# Minibinder variants against a bacterial polymerase nucleotidyl transferase domain-containing protein

Target sequence: MKTKKEYIELLRSYFLNNAKGYGVVRMALFGSVVRNEQTENSDVDVAYEGEANLLLRSRMKQELESLFGCKVDLVRLRKQLAGSDFGKNISKDLVYV

Starting binder: MSSLERQAEAVFEKFARAGMDEDFLAEAREMVKKGHFVQLPKGAREEVKQLRKEGLISEEAFKKGMEHVKELEKVAKKMKKAAAQ

Computed backbone of the complex, before any changes:
Amino acid sequence: MKTKKEYIELLRSYFLNNAKGYGVVRMALFGSVVRNEQTENSDVDVAYEGEANLLLRSRMKQELESLFGCKVDLVRLRKQLAGSDFGKNISKDLVYV
Amino acid sequence: MSSLERQAEAVFEKFARAGMDEDFLAEAREMVKKGHFVQLPKGAREEVKQLRKEGLISEEAFKKGMEHVKELEKVAKKMKKAAAQ
């Protein structure tokens, strides 16, 4: 099981080497990993800023799952999240890479 | 516009009536233009699930959206087959 620090380093490398080239502006971890509450079966919660692209999210989810060795929950930070309970909760936990 | 493209657009209008946003629809249309027929229904399914998880659509809209994904799969299979010939 990877630590918070290990996930941060992996995500930073992924952003710089892959996601940035796809047009992704920023990436972050959130959820249980950033709170150090992850278990062996926990999904890793990742957020990104970028344009709407159905192909891109699916592609990045698969690539990140391969990189992390576990399931990834990938969220695009979109305008509609502002003011929502979901958006407020994740914004408190975001650790940008 | 081909007959299959019109069928796809009819499904997109169903997604709109079910409450899917403009970002969803614009991307779906772009995938048709680019010929991403296998990826289109997969991406749509994941987006409908994600919108429900994010609380951006109701449970009813989610159920309708998932029905429309099945319809989109059928149209996309036809489009893939047509493009291969």
């Amino acid at each position: 099981m990877k630590t918070k620090k290990e996930y941060i380093e992996l995500l930073r490398s992924y952003f710089l080497n892959n996601a940035k080239g796809y047009g992704v502006v920023r990436m972050a971890l959130f959820g249980s990993v950033v709170r150090n509450e992850q278990t062996e079966n926990s999904d890793v919660d990742v957020a990104y800023e970028g344009e709407a692209n159905l192909l891109l999210r699916s592609r990045m989810k698969q690539e990140l799952e391969s990189l992390f060795g576990c399931k990834v929950d990938l969220v695009r930070l979109r305008k509609q999240l502002a003011g929502s309970d979901f958006g407020k909760n994740i914004s408190k936990d975001l650790v940008y890479v | 516009m081909s007959s299959l493209e019109r069928q796809a657009e009819a499904v997109f209008e169903k997604f709109a009536r079910a409450g899917m946003d403009e970002d969803f629809l614009a991307e779906a249309r772009e995938m048709v233009k680019k010929g991403h027929f296998v990826q289109l229904p997969k991406g749509a399914r994941e987006e409908v699930k994600q919108l429900r998880k994010e609380g951006l659509i109701s449970e009813e809209a989610f159920k309708k959206g998932m029905e429309h994904v099945k319809e989109l799969e059928k149209v996309a299979k036809k489009m893939k087959k047509a493009a291969a010939q």

All structures and effects on binding described here are computed, not measured.

## Step 1: L51E

Glutamate replaces Leu51 in helix 3 of the starting binder, which cannot be placed reliably enough to assign contacts. Computed binding goes down, and the start remains the reference. The variant's placement is also uncertain, so contacts offer no explanation.

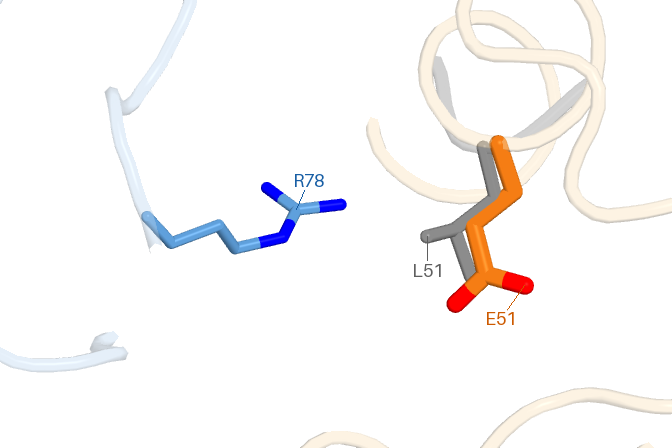
L51E near target Arg78, with the old side chain in gray, the new one in orange and target residues in blue. Throughout, dashed lines are the polar contacts of just the one model drawn; the description keeps to bonds found in a majority of the models.

## Step 2: E54I

Glu54 in helix 3, likewise without assignable contacts, becomes isoleucine. This is a better predicted binder and becomes the reference. The binder now has a defined position, with Ile54 against target Arg78, Leu81 and Phe86. This largely hydrophobic patch probably accepts a hydrocarbon more readily than a carboxylate, which is costly to strip of water.

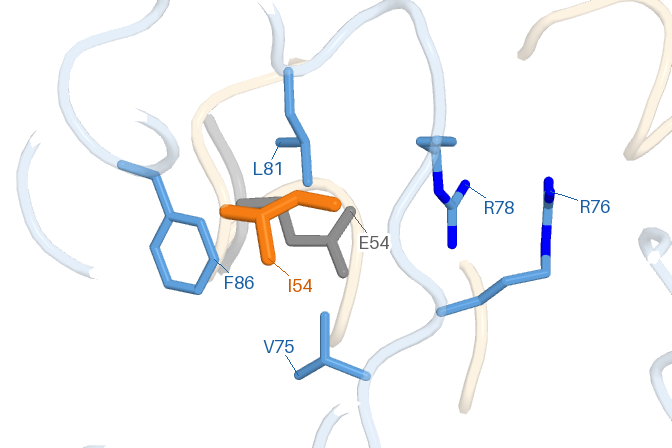
E54I with target Val75, Arg76, Arg78, Leu81 and Phe86.

## Step 3: M31W and K53Q

Met31 in helix 2 rests on target Leu54 and Leu55, while Lys53 in helix 3 forms salt bridges with target Asp45 and Asp73. Mutating both lowers computed binding. Trp31 touches the same leucines, and Gln53 makes only a hydrogen bond to Asp73. Either the added bulk or the lost charge could be responsible.

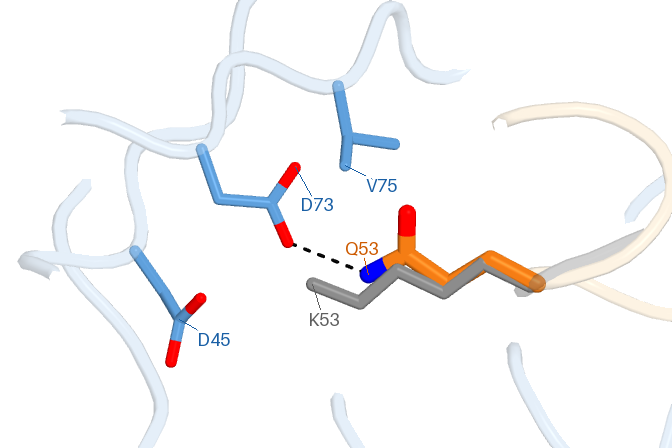
K53Q with target Asp45, Asp73 and Val75.

## Step 4: E27S

Serine replaces Glu27 in helix 2, which lies along target Ala52, Asn53 and Leu54 and hydrogen-bonds to the backbone of the latter two. Computed binding goes up, and the mutation is carried forward. Ser27 keeps the contact and backbone bond with Leu54, perhaps without the cost of partly burying a charge.

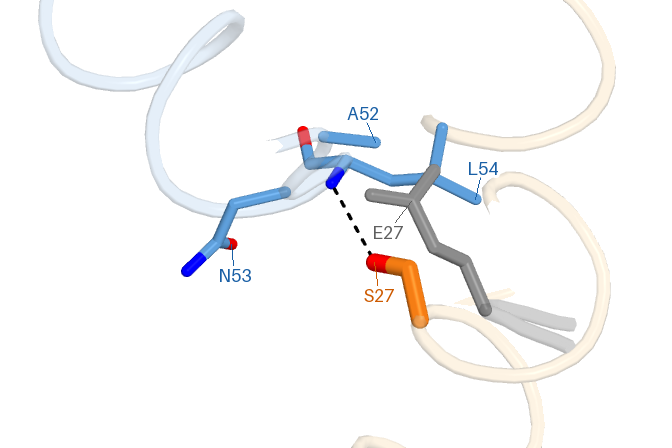
E27S beside target Ala52, Asn53 and Leu54.

## Step 5: E46D and E47R

In helix 3, Glu46 hydrogen-bonds to target Ser58, and Glu47 touches target Leu54 and forms salt bridges with Arg57 and Arg78. The double mutant is a far poorer predicted binder and has no reliable placement. Arg47 plausibly repels the two target arginines, although its effect cannot be separated from the shortening at position 46.

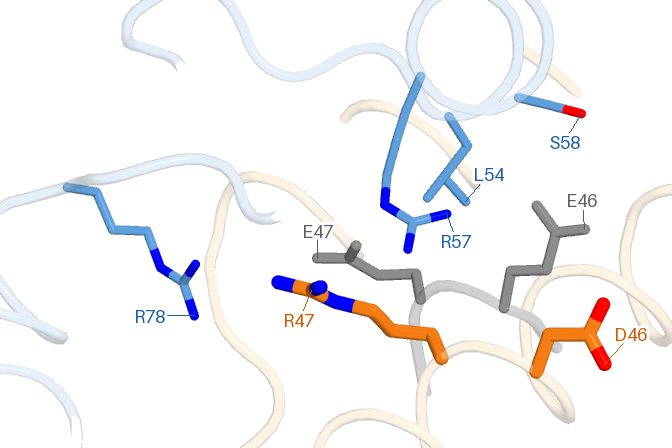
E46D and E47R with target Leu54, Arg57, Ser58 and Arg78.

## Step 6: S27L

Leucine replaces Ser27, which touches target Leu54 and bonds to its backbone. Computed binding drops sharply. Leu27 meets target Ala52 and Leu54, but its side chain cannot hydrogen-bond, a likely cause of the drop. Binder Asp23 also loses contact with target Ala52, and binder Leu56 with target Arg78.

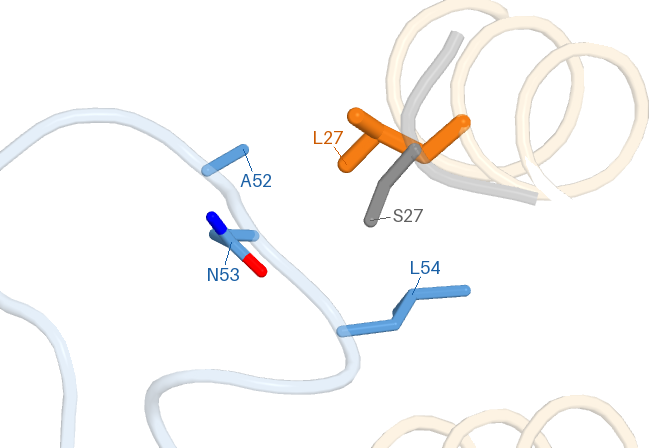
S27L beside target Ala52, Asn53 and Leu54.

## Step 7: I54R

Binder Ile54, seated against target Leu81 and Phe86, becomes arginine. The result is a much poorer predicted binder. It can no longer be positioned with confidence, as with the original glutamate, which suggests that this patch disfavors charge of either sign.

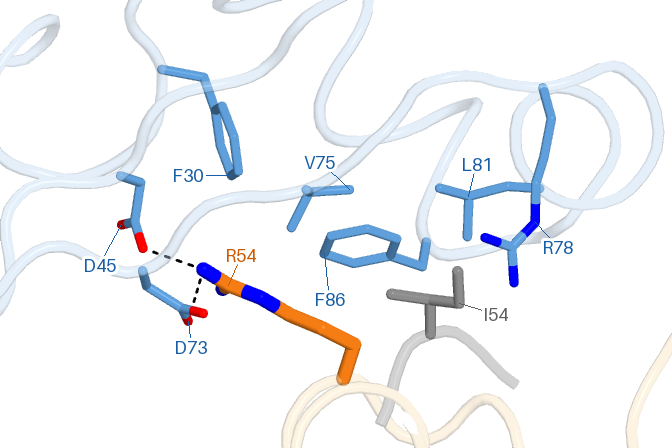
I54R among target residues including Val75, Arg78, Leu81 and Phe86.

## Step 8: F24V

Valine replaces Phe24 in helix 2, which only grazes target Leu54. Computed binding rises, making this the reference. Val24 sits properly against Leu54, and binder Asp21 gains a salt bridge to target Arg78 and a hydrogen bond to Gln80. The backbone of binder Gly43 also bonds to target Arg57, although binder Ser27 and Glu47 lose their packing against Leu54. The smaller side chain may let the binder settle differently.

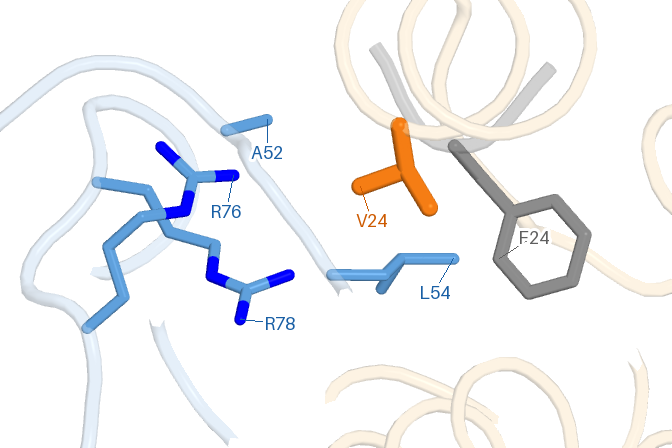
F24V with target Ala52, Leu54, Arg76 and Arg78.

## Step 9: Q50Y

Gln50 in helix 3 touches target Val75 and hydrogen-bonds to Arg57, Arg78 and the backbone of Leu74 and Arg76. With tyrosine here, computed binding falls steeply. Of those contacts only Val75 remains, and binder Gly43 and Ile54 lose target Arg57 and Leu81, respectively. A bulky ring probably cannot reproduce the way glutamine's amide donates and accepts hydrogen bonds along the target strand.

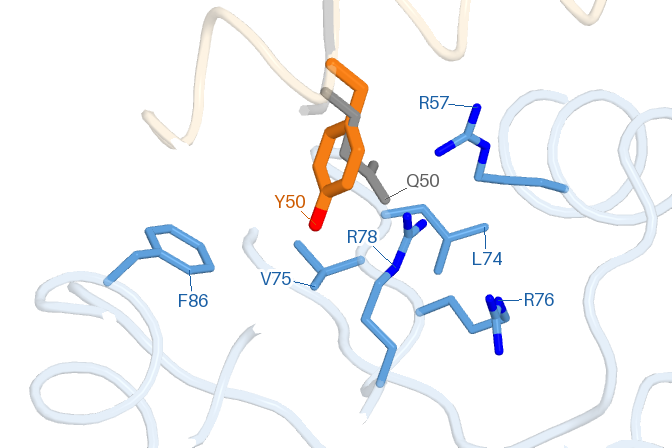
Q50Y with target Arg57, Leu74, Val75, Arg76, Arg78 and Phe86.

## Step 10: L56Y

Tyrosine replaces Leu56, a binder loop residue lying against target Gln80 and Leu81. Computed binding is essentially unchanged, and the reference stays. Tyr56 keeps both contacts and reaches target Ser84. Gains and losses elsewhere may cancel: for example, binder Ile54 picks up target Val75, while binder Gln50 loses Val75 and its bond to the Arg76 backbone.

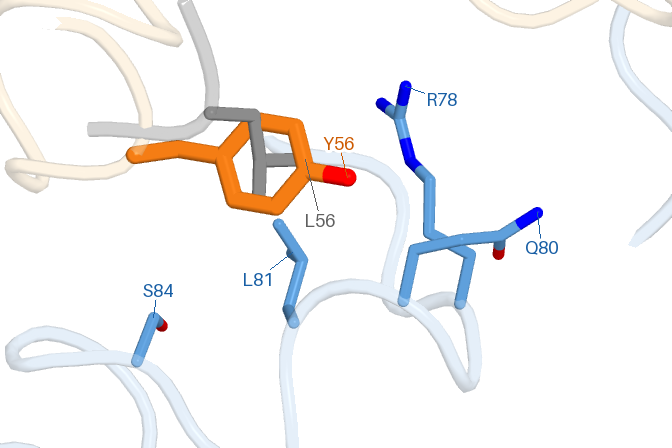
L56Y with target Arg78, Gln80, Leu81 and Ser84.

## Step 11: K53S

Binder Lys53, here salt-bridged to target Asp73, is shortened to serine. Computed binding holds about level, so lysine stays. Ser53 loses the bridge and merely brushes target Phe86. The bridge thus seems to add little, which casts some suspicion on M31W in step 3 without isolating it.

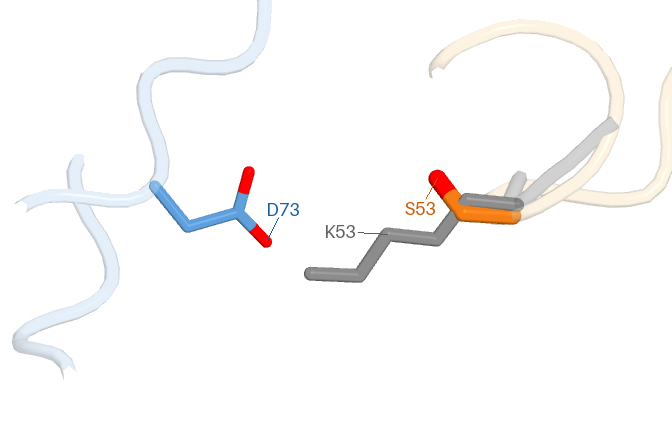
K53S beside target Asp73.

## Step 12: S27N and I54L

Binder Ser27 bonds to the backbone of target Leu54, and binder Ile54 contacts target Leu81 and Phe86. Changing both gives a comparable predicted binder, which is not adopted. Asn27 keeps the bond and adds target Ala52 and Asn53, while the new leucine adds target Val75. Both mutations preserve chemical character and appear tolerated, though opposing effects could be hidden.

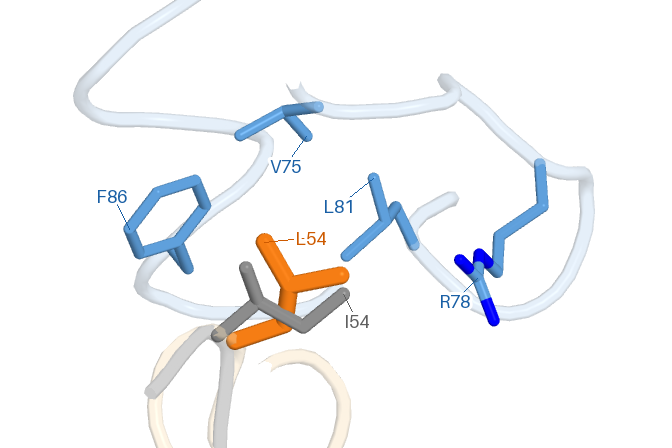
I54L with target Val75, Arg78, Leu81 and Phe86.

## Step 13: A44E

Glutamate replaces Ala44 in helix 3, which has only marginal contact with target Leu54. Computed binding goes down heavily, and the binder's placement becomes uncertain. So slight a contact does not explain the loss; there may simply be no room for a larger, charged group.

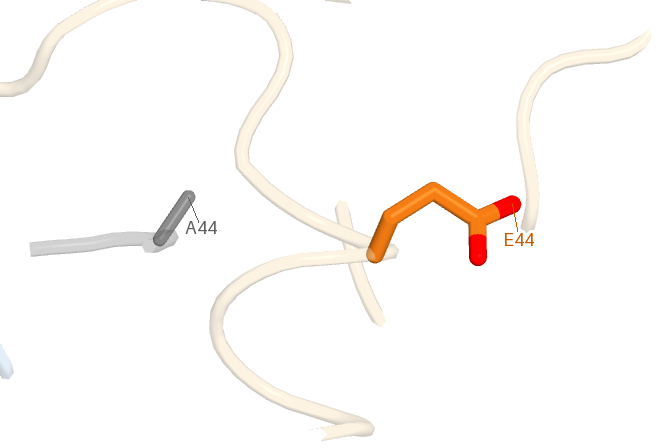
A44E, with the variant overlaid on the reference pose and no target residue near enough to draw.

## Step 14: E47Q

Binder Glu47, paired with target Arg57 and Arg78, becomes glutamine. This is a far poorer predicted binder. Gln47 touches target Leu54 and hydrogen-bonds to Arg78, but both salt bridges vanish, as do the hydrogen bonds from binder Asp21 and Gly43. Since the side chains are nearly the same size, charge is probably what matters.

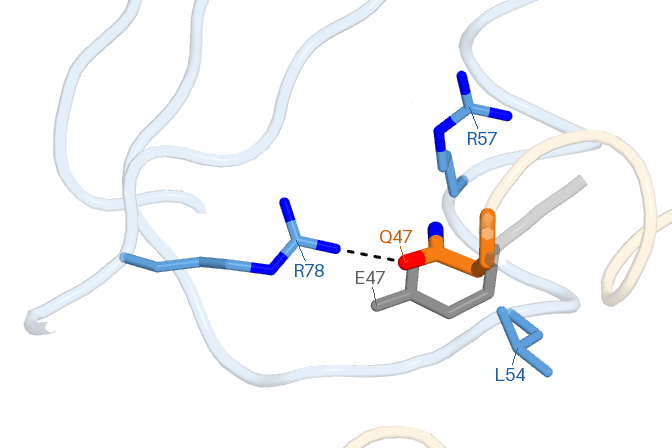
E47Q with target Leu54, Arg57 and Arg78.

## Step 15: E47D

The same Glu47, spanning both target arginines, now becomes aspartate. Computed binding goes down, though less than with glutamine. Asp47 touches target Leu54 and retains the Arg78 bridge but loses Arg57. Reaching both apparently takes glutamate's extra methylene as well as its charge.

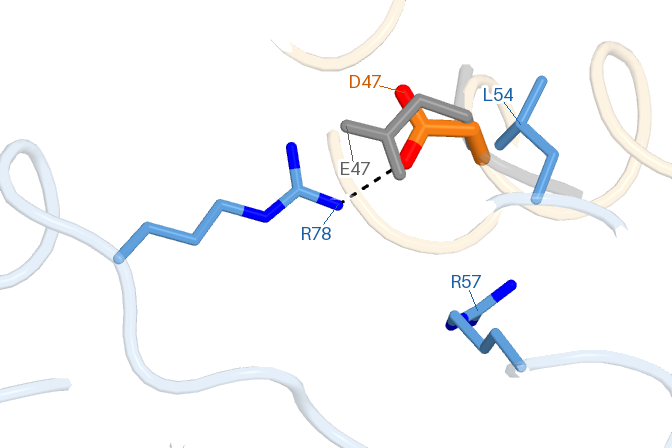
E47D with target Leu54, Arg57 and Arg78.

## Step 16: D21Y and E46Q

Asp21, in a binder loop, pairs with target Arg78 and hydrogen-bonds to Gln80, while binder Glu46 only skims target Arg57 and Ser58. Together the mutations send computed binding far down. Tyr21 finds no lasting partner, Gln46 remains peripheral, and the Gly43 bond to target Arg57 disappears. The contacts point toward position 21, but this pair alone cannot establish that.

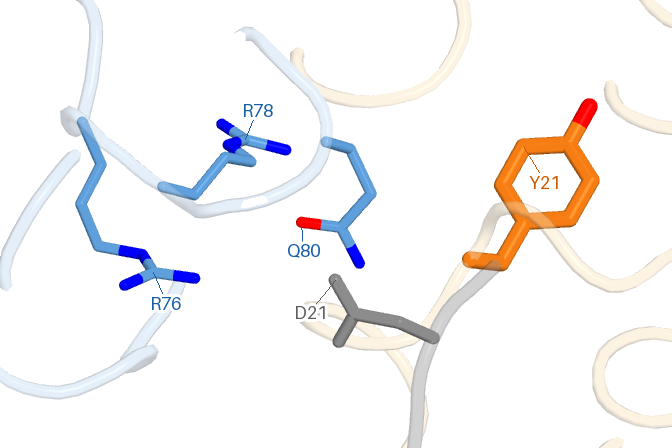
D21Y with target Arg76, Arg78 and Gln80.

## Step 17: D21M

Binder Asp21, the partner of target Arg78 and Gln80, is changed alone to methionine. Again the variant is a much poorer predicted binder. Met21 makes no consistent contact, and binder Gln39 and Gly43 lose target Leu55 and Arg57, respectively. This supports the aspartate's role as a polar anchor for the loop.

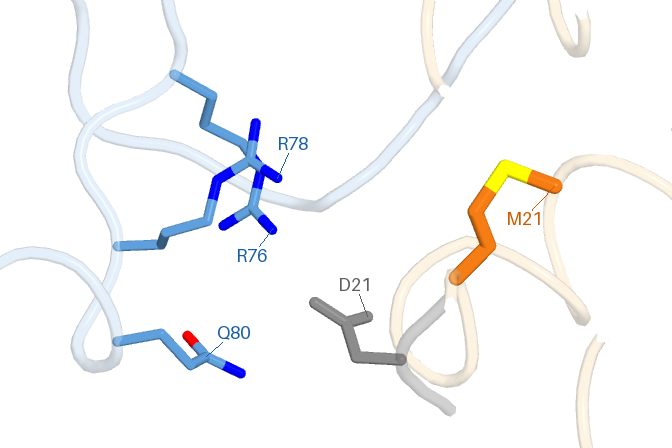
D21M with target Arg76, Arg78 and Gln80.

## Step 18: S27N and K42V

Binder Ser27 bonds to the backbone of target Leu54, whereas Lys42 in helix 3 has no persistent target contact. With both mutated, computed binding goes up, giving a new reference. Asn27 keeps the bond and adds target Ala52 and Asn53, Val42 lightly touches target Ser58, and the Gly43 bond is lost. S27N brings no net gain alongside I54L, so K42V may contribute, but neither mutation is tested alone.

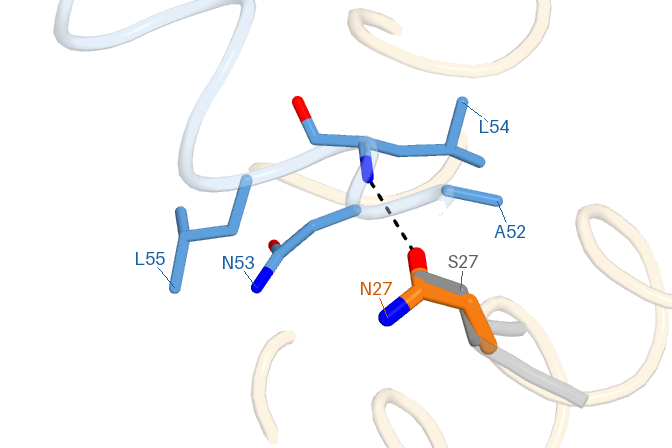
S27N with target Ala52, Asn53, Leu54 and Leu55.

## Step 19: D23K and H36Y

Asp23 in helix 2 touches target Ala52 and pairs with Arg76, and His36 in a binder loop leans on target Leu55. Computed binding stays about the same after the double mutation, so the reference stands. Lys23 loses the salt bridge and scarcely reaches Ala52, while Tyr36 keeps Leu55. The bridge may be dispensable, or the tyrosine may compensate.

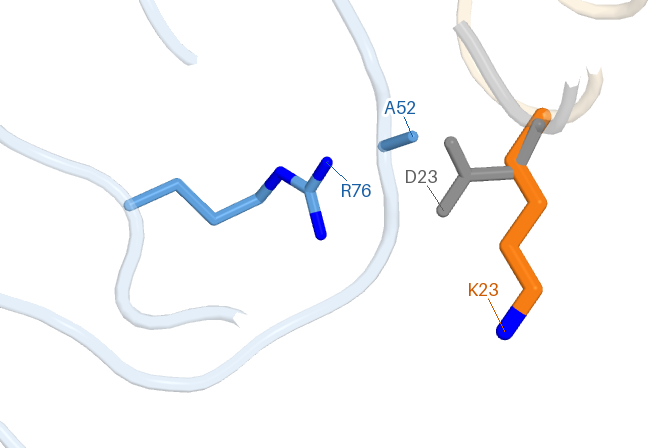
D23K with target Ala52 and Arg76.

## The design with F24V, E27N, K42V and E54I

The highest-ranked variant is the one from step 18, a far better predicted binder than the start, with a confidently modelled interface.

Final binder: MSSLERQAEAVFEKFARAGMDEDVLANAREMVKKGHFVQLPVGAREEVKQLRKIGLISEEAFKKGMEHVKELEKVAKKMKKAAAQ

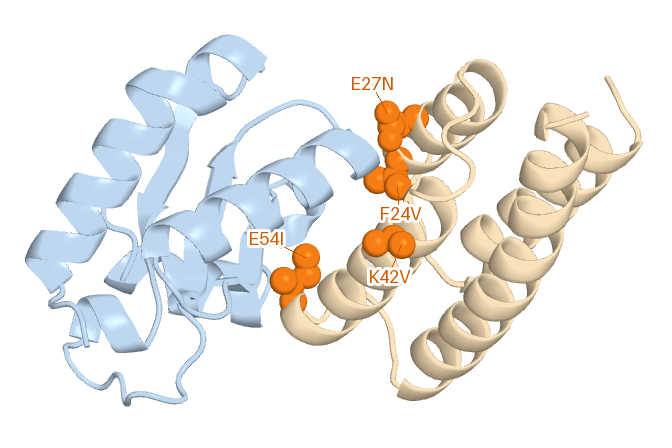
The final complex, with the target in pale blue, the binder in pale orange and side chains that differ from the start as orange spheres.

## What this target wants from a binder

The predictions favor a polar network around target Arg57 and Arg78. Binder Glu47 supplies the charge and length to bridge both, Asp21 engages target Arg78 and Gln80, and the amide of Gln50 bonds to the arginines and the nearby target backbone.

Beside this network, they favor an aliphatic residue at binder position 54, isoleucine or possibly leucine, against target Leu81 and Phe86. Around target Leu54, they prefer valine to phenylalanine at binder position 24, and a small, neutral hydrogen-bonding residue, serine or asparagine, at 27. Binder Met31, His36 and Gln39 cover target Leu55, though their individual importance is untested. Binder positions 53 and 56 look more permissive, as do 23 and 36 on the evidence of one paired change.

The predictions disfavor charge at binder position 54, loss of the acid at 21 or 47, a shorter acid at 47, leucine at 27, tyrosine at 50, and glutamate at 44 or 51.